The target was a glutaredoxin domain-containing protein from Bacillota, or possibly one domain of it. The site was a patch of helix, strand and loop where acidic side chains lay beside hydrophobic ones, and the binder was a nanobody.

Target sequence: MKLIMYGTEICPDCVKAKEALMNSKDIELDYRNITDNTATLKEFLSYRDHDELFTQVKEDGRIGIPFFILEDGTKTLEISDFILLDTIEDDNTKNSCSIDGKGHC

Starting nanobody: QVQLQESGGGLVQAGGSLRLSCAASGSTYKLVRSGWYRQAPGKEREFVAGINLLDQTKYADSVKGRFTISRDNDTVYLQMNSLKPEDTAVYYCAARTAYDLLPGGGFAYWGQGTQVTVSS

Computed backbone of the complex, before any changes:
Amino acid sequence: MKLIMYGTEICPDCVKAKEALMNSKDIELDYRNITDNTATLKEFLSYRDHDELFTQVKEDGRIGIPFFILEDGTKTLEISDFILLDTIEDDNTKNSCSIDGKGHC
Amino acid sequence: QVQLQESGGGLVQAGGSLRLSCAASGSTYKLVRSGWYRQAPGKEREFVAGINLLDQTKYADSVKGRFTISRDNDTVYLQMNSLKPEDTAVYYCAARTAYDLLPGGGFAYWGQGTQVTVSS
């Protein structure tokens, strides 16, 4: 399955997601690094500024990455919607990028 | 607003089978995760089975090898084989879309439940 991911190497959640996707034999990853150039950043912002998926992200002061677009056009912010991470439930809930302790970049 | 309706519950003898269905309606967005939960009288509701967009499945240990979750578009199924009296409970369907972000990653929508009774 082809999958687009927007992210950056300075986001720990994006690094973990990228590693999981690269280890998946059923995923053909198109990784788009939003800190590589302004064109890629503008692509991401065109989604972030207009799609309802990002309403809560913006209210929370988060970036909204990693961001995934599946081959059928389905958009999600949650990797578990299409890949089971066996250890994610065992890895406790204290991994956080947010000042309120909820996680996610 | 998504509405979930379960069907297929009933009374069955131990060792028997039932197939539950959960039909979703009223969704603007695609369901990205669905699952089944159950609650026996005097007990807490417990996870039974879940399925995601790529048909990856997860099961509670108590039902592995006996129950199978599947889906077809907006309908989710639970095939229950080799039923035991301890499987007696109200079974609930649950679902979310990518746009229904809840704290802790929970399900946004729940059905009203369907009774499954397994007699010895």
């Amino acid at each position: 399955m082809k999958l687009i991911m927007y992210g950056t190497e300075i986001c720990p959640d994006c690094v973990k997601a990228k590693e999981a996707l690269m280890n998946s034999k059923d995923i053909e990853l198109d990784y788009r690094n939003i800190t590589d150039n302004t064109a890629t950043l503008k692509e991401f912002l065109s989604y972030r500024d207009h799609d309802e998926l990002f309403t809560q992200v913006k209210e929370d002061g988060r970036i909204g990455i990693p961001f995934f677009i599946l081959e059928d056009g389905t958009k999600t912010l949650e990797i578990s919607d299409f890949i089971l991470l066996d250890t994610i439930e065992d890895d406790n809930t204290k991994n956080s990028c947010s000042i309120d302790g909820k996680g996610h970049c | 607003q998504v509405q979930l309706q379960e069907s297929g519950g009933g009374l069955v003898q131990a060792g028997g089978s039932l197939r539950l269905s959960c039909a979703a309606s009223g969704s603007t967005y695609k369901l990205v995760r669905s699952g089944w939960y159950r609650q026996a009288p005097g007990k807490e509701r417990e996870f039974v089975a879940g399925i995601n967009l790529l048909d990856q499945t997860k099961y509670a240990d108590s039902v592995k090898g006996r129950f199978t979750i599947s889906r077809d578009n907006d309908t989710v199924y639970l095939q229950m084989n080799s039923l035991k009296p301890e499987d007696t409970a109200v079974y609930y369907c649950a679902a979310r879309t990518a746009y229904d972000l809840l704290p802790g990653g929970g399900f946004a929508y729940w059905g009203q439940g369907t009774q499954v009774t397994v007699s010895s």

Residues are numbered sequentially along each chain, without an antibody numbering scheme. All structures and outcomes here were computed, not measured.

At the start, the nanobody's CDR1 reached the target's Glu52, Asp72 and Asp81. CDR2 lay against Met1 and the stretch from Asp81 to Leu84, while CDR3 met Asp51 to Leu53, Thr76 and Asp81. Each mutant was built on the best design so far, the working design, and compared with it. Every replacement was in the nanobody.

The way I see it, p.Lys30Glu with p.Ala98Val was a large predicted loss for binding. Lys30 in CDR1 had formed a salt bridge with the target's Asp72, and Ala98 in CDR3 had rested on the target's Thr76. The mutant could not be placed reliably. Glutamate may have repelled Asp72, valine may have crowded Thr76, or both.

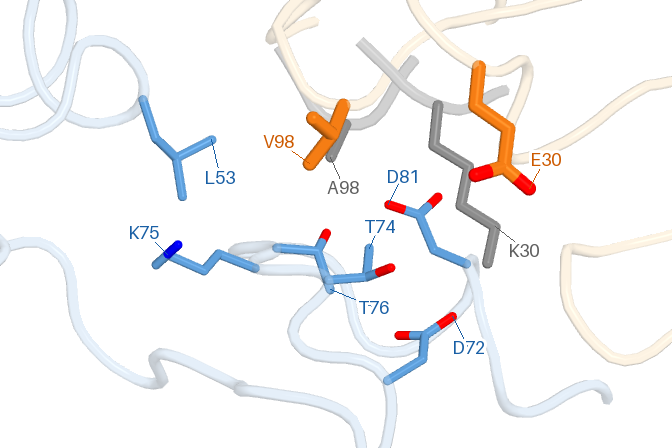
The p.Lys30Glu and p.Ala98Val replacements near the target's Asp72 and Thr76, with old side chains gray, new ones orange and target residues blue. In every panel, a dashed line is a polar contact in that particular model; a bond that most other predictions lack is treated as absent in the text.

Here's the deal with p.Arg96Gln plus p.Ala98Gln: the mutant was predicted to bind far worse. No dependable binding position emerged. Neutral glutamine could not reproduce the salt bridge from CDR3's Arg96 to the target's Asp81, and position 98 had grown again, so either change could have been responsible.

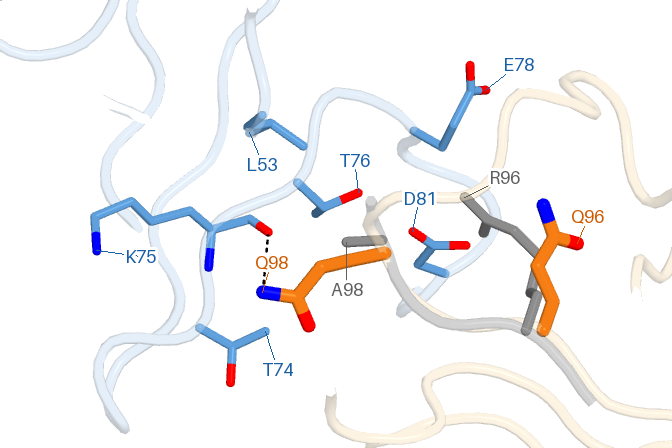
The p.Arg96Gln and p.Ala98Gln replacements with the target's Thr76, Glu78 and Asp81.

Predicted affinity after p.Ala98Ile stood far below that of the working design. This replacement alone left the complex unresolved. Together with the valine and glutamine mutants, it suggested that there was little room beside the target's Thr76 for more than alanine's methyl group.

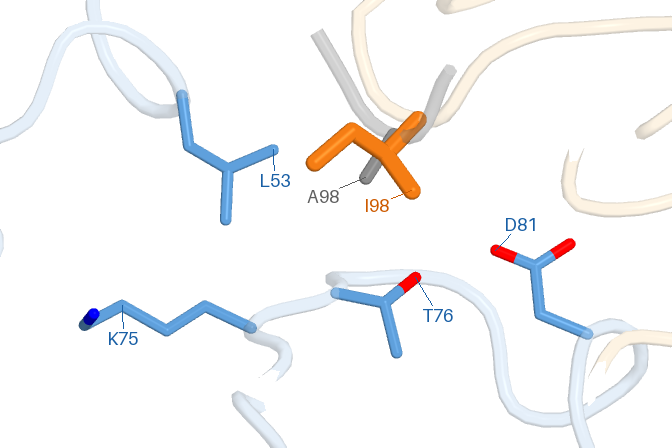
The p.Ala98Ile replacement beside the target's Lys75 and Thr76.

With p.Leu53Ile and p.Leu54Trp, the modelled interaction was favoured. In CDR2, Ile53 kept the backbone-to-backbone hydrogen bond with the target's Asp81, but packed against Thr74 and Phe82 where leucine had leaned on Asp81. Leu54 had touched the target's Met1 and Phe82, and Trp54 added Leu3, Ile27 and Leu70. The broad indole ring plausibly covered this hydrophobic patch more fully, though the credit could not be divided. Both replacements entered the working design.

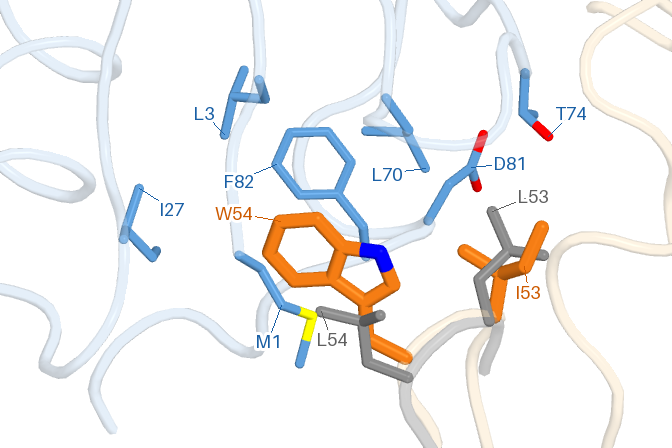
The p.Leu53Ile and p.Leu54Trp replacements among the target's Met1, Leu3, Ile27, Leu70, Thr74 and Phe82.

For p.Ile53Leu with p.Trp54Phe, predicted binding trailed the working design by a wide margin. The nanobody's Leu53 retained the backbone bond and the target's Thr74 but lost Phe82, while the smaller Phe54 no longer reached the target's Leu3 or Ile27. The nanobody shifted, with its Lys30 hydrogen-bonding to Thr74 and its Phe47 meeting Asp90. Those additions apparently did not make up for the thinner hydrophobic packing.

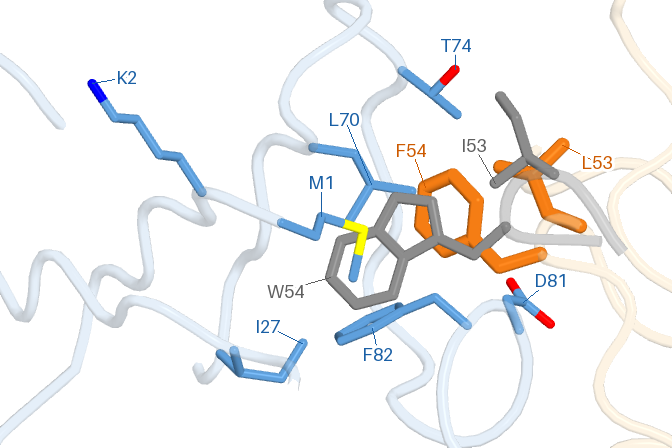
The p.Ile53Leu and p.Trp54Phe replacements with the target's Met1, Ile27, Leu70, Thr74 and Phe82.

Combining p.Gln56Lys and p.Lys58Trp gave a predicted gain in affinity. In CDR2, Gln56 had packed on the target's Ile83 and Leu84 and hydrogen-bonded to their backbone, whereas Lys56 only rested on Leu84. Lys58 had just grazed that leucine, and Trp58 settled against it. Trp54 also let go of the target's Leu3. Covering Leu84 with an aromatic ring may have outweighed these losses, and lysine may have suited the acidic target, but neither was tested alone. Both were carried forward.

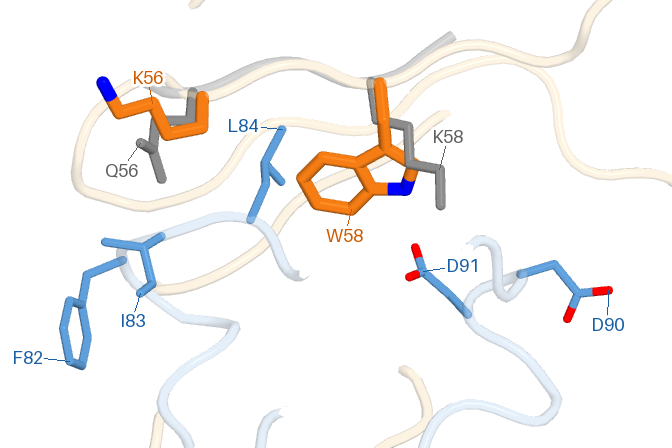
The p.Gln56Lys and p.Lys58Trp replacements near the target's Ile83, Leu84, Asp90 and Asp91.

As I see it, p.Gly105Ser was a non-event for predicted binding. Gly105 in CDR3 had only brushed the target's Lys94 and Ser96, and serine made no lasting contact. The position seemed peripheral, and the working design kept its glycine.

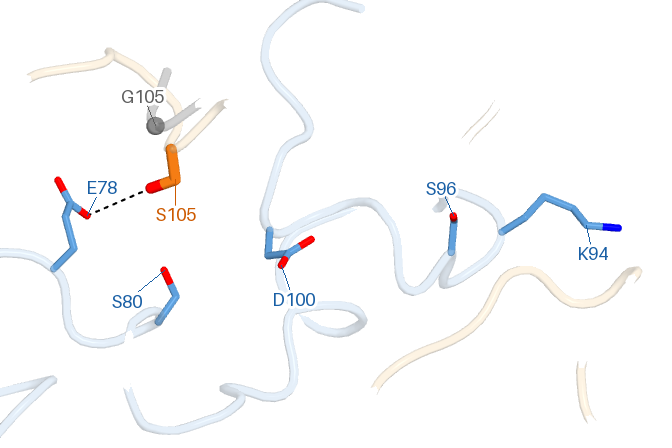
The p.Gly105Ser replacement with the target's Ser80, Lys94 and Ser96.

The story with p.Ile53Trp was that the mutant was expected to bind much worse. Ile53 had sat against the target's Thr74 and Phe82 while its backbone bonded to Asp81. With tryptophan there was no convincing complex, perhaps because the ring was too bulky to let the backbones meet.

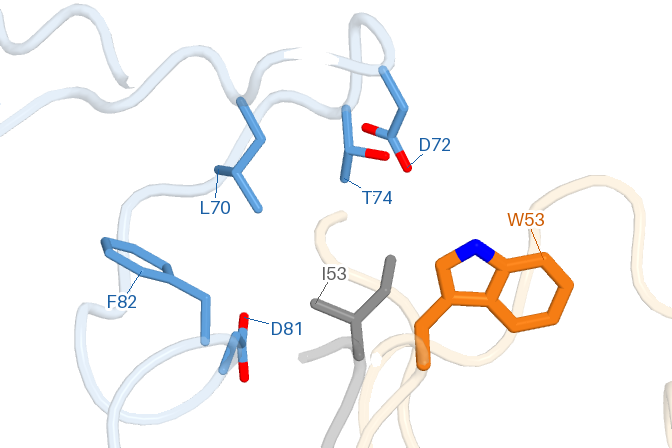
The p.Ile53Trp replacement among the target's Thr74, Asp81 and Phe82.

After p.Arg33Lys and p.Ile53Ser, computed affinity stood well below that of the working design. The nanobody's placement became uncertain. Arg33 in CDR1 had packed on the target's Asp81 and formed a salt bridge with it. Lysine kept the charge but lacked arginine's flat, multi-pronged tip, and serine offered little to pack on Thr74 and Phe82. Either could explain the result.

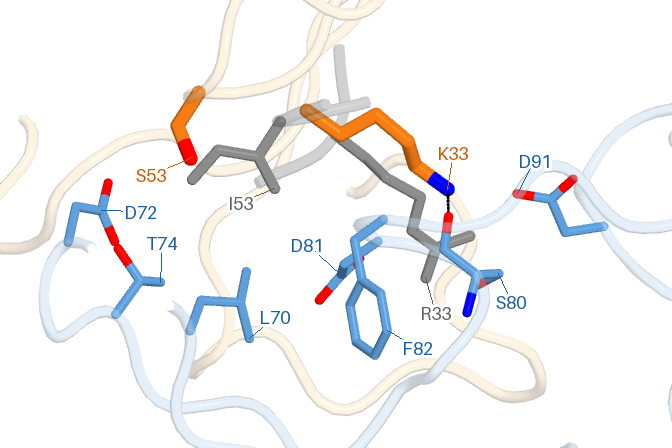
The p.Arg33Lys and p.Ile53Ser replacements with the target's Thr74, Asp81 and Phe82.

With p.Tyr99Leu and p.Gly105Leu, the predicted interaction was disfavoured. Tyr99 in CDR3 had hydrogen-bonded to the target's Asp51 and packed along Asp51, Glu52 and Leu53. Leu99 held on to Glu52 and Leu53 but lost Asp51. The nanobody moved, its Leu105 skimming the target's Ser80 and Leu84 and its Gly104 backbone bonding to Ser80. Losing Asp51 was a likely cost, though Leu105 may have contributed.

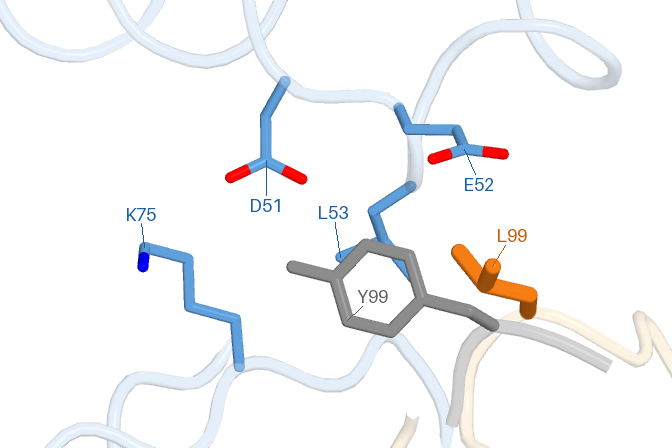
The p.Tyr99Leu replacement beside the target's Asp51, Glu52 and Leu53.

For p.Ile53Leu with p.Leu101Arg, modelled binding fell short of the working design. The nanobody's Leu53 kept the backbone bond and the target's Thr74, but traded Phe82 for Leu70. In CDR3, Leu101 had lain loosely by the target's Leu53 and Gln56, and Arg101 packed on that glutamine and hydrogen-bonded to it. The nanobody shifted, bringing its Arg33 against Ser80. Both returns to leucine at position 53 had now lost Phe82 and fared worse, which hinted that isoleucine fitted better, although each came with another change.

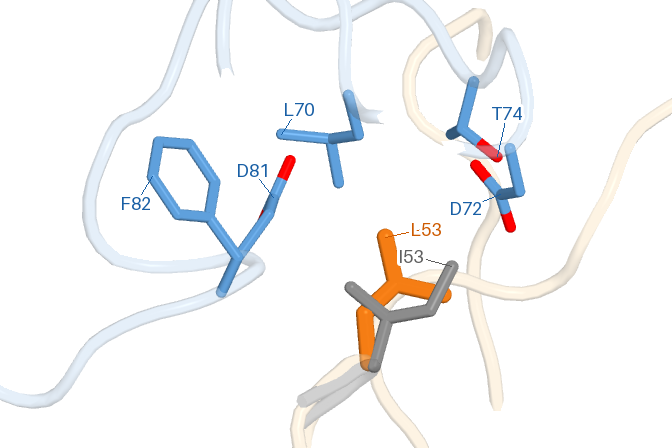
The p.Ile53Leu replacement with the target's Leu70, Thr74, Asp81 and Phe82.

Pairing p.Val32Glu with p.Tyr99Phe brought a large predicted loss of affinity. The mutant found no trustworthy position on the target. Val32 in CDR1 had packed on the target's Asp81, so glutamate probably put like charges together. Phenylalanine, meanwhile, lacked the tyrosine hydroxyl that could bond to Asp51. The two effects could not be separated.

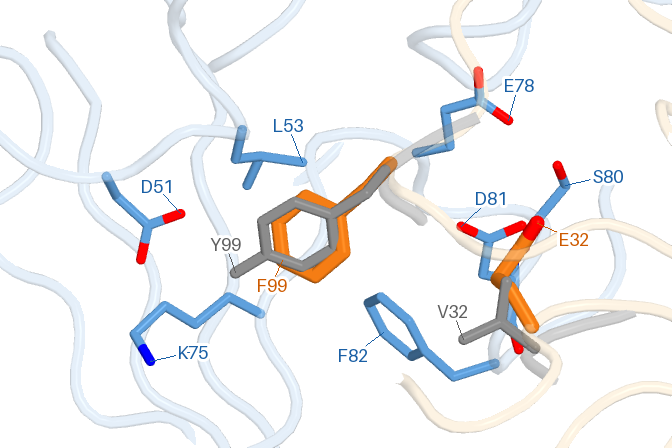
The p.Val32Glu and p.Tyr99Phe replacements, laid onto the earlier design's pose, near the target's Asp51, Leu53 and Asp81.

To my eye, p.Tyr99Gly was a heavy loss for predicted binding. Removing this side chain was enough to leave the complex ill-defined. Glycine could supply neither the hydrogen bond nor the packing along the target's Asp51 to Leu53, which pointed to Tyr99 as an anchor.

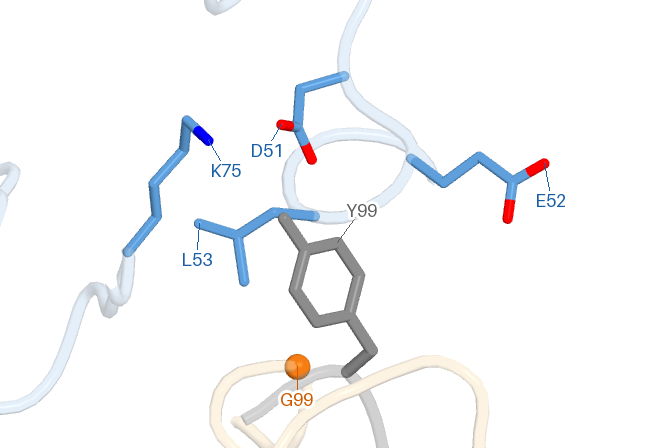
The p.Tyr99Gly replacement with the target's Asp51, Glu52 and Leu53.

Here's the deal with p.Leu101Gly: the mutant was predicted to bind better. Leucine had made only glancing contact with the target's Leu53 and Gln56. Glycine just brushed Gln56, and the nanobody shifted. These contacts did not explain the gain, though a more flexible CDR3 may have settled more comfortably. Gly101 joined the working design.

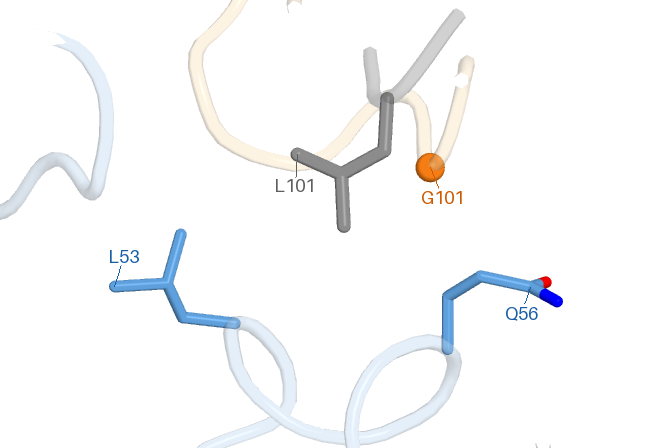
The p.Leu101Gly replacement near the target's Leu53 and Gln56.

Predicted affinity after p.Arg33Asn stood far below that of the working design. By now Arg33 was hydrogen-bonding to the target's Ser80 as well as pairing with Asp81. Short, neutral asparagine yielded no reliable complex. Since the lysine-containing mutant had also fared badly, arginine's reach and shape may have mattered along with its charge.

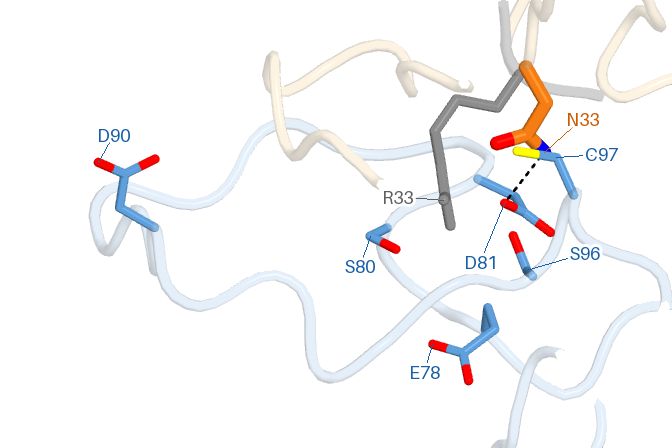
The p.Arg33Asn replacement with the target's Glu78, Ser80 and Asp81.

With p.Tyr29Ser and p.Tyr99Leu, the computed interaction was strongly disfavoured. Tyr29 in CDR1 had hydrogen-bonded to the target's Glu52, next to where Tyr99 held Asp51, and without them the nanobody had no clear placement. Leu99 had still allowed a defined complex when paired with Leu105, so Tyr29 probably mattered too, although the backgrounds differed.

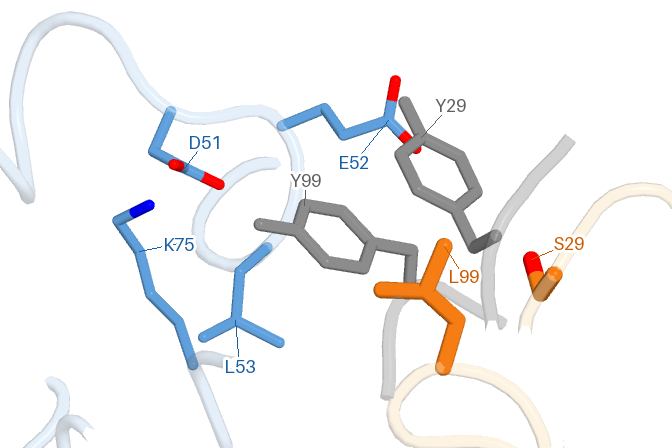
The p.Tyr29Ser and p.Tyr99Leu replacements beside the target's Asp51, Glu52 and Leu53.

The best design overall carried p.Leu53Ile, p.Leu54Trp, p.Gln56Lys, p.Lys58Trp and p.Leu101Gly. It was predicted to bind far better than the starting nanobody, with a confidently modelled interface.

Final nanobody: QVQLQESGGGLVQAGGSLRLSCAASGSTYKLVRSGWYRQAPGKEREFVAGINIWDKTWYADSVKGRFTISRDNDTVYLQMNSLKPEDTAVYYCAARTAYDGLPGGGFAYWGQGTQVTVSS

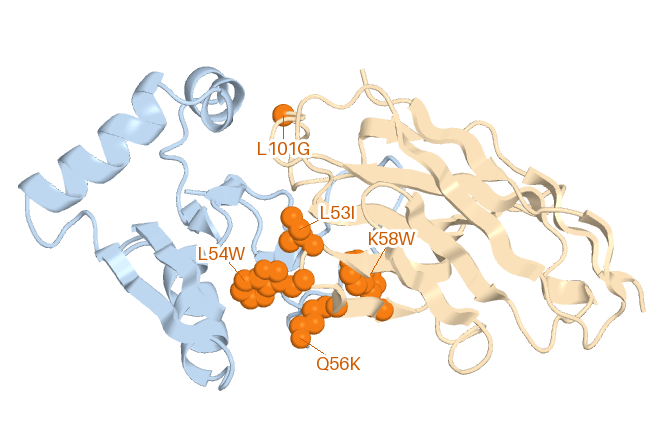
The whole final complex, with the target pale blue, the nanobody pale orange and the side chains that differ from the start as orange spheres.

For the target's acidic residues, the predictions favoured positive charges and hydrogen-bond donors. Asp81 was the hub, held by the nanobody's Arg33 and Arg96, flanked by Val32 and Asn52, and bonded to the backbone of residue 53. The nanobody's Lys30 paired with Asp72, while its Tyr29 and Tyr99 bonded to Glu52 and Asp51. Of these, Arg33 and Tyr99 had the most direct support, from single replacements.

For the hydrophobic surface, the predictions favoured side chains sized to the space: isoleucine at nanobody position 53 against the target's Thr74 and Phe82, tryptophan at 54 across Met1, Ile27, Leu70, Phe82 and Ile83, and tryptophan at 58 with lysine at 56 over Leu84. Small residues were preferred in parts of CDR3, with alanine at 98 and glycine at 101. The predictions argued against enlarging position 98, putting tryptophan at 53, or giving up Arg33 or Tyr99. Less certainly, since these came only in pairs, they also argued against serine at 53, losing Tyr29 or Arg96, and placing glutamate opposite the target's aspartates.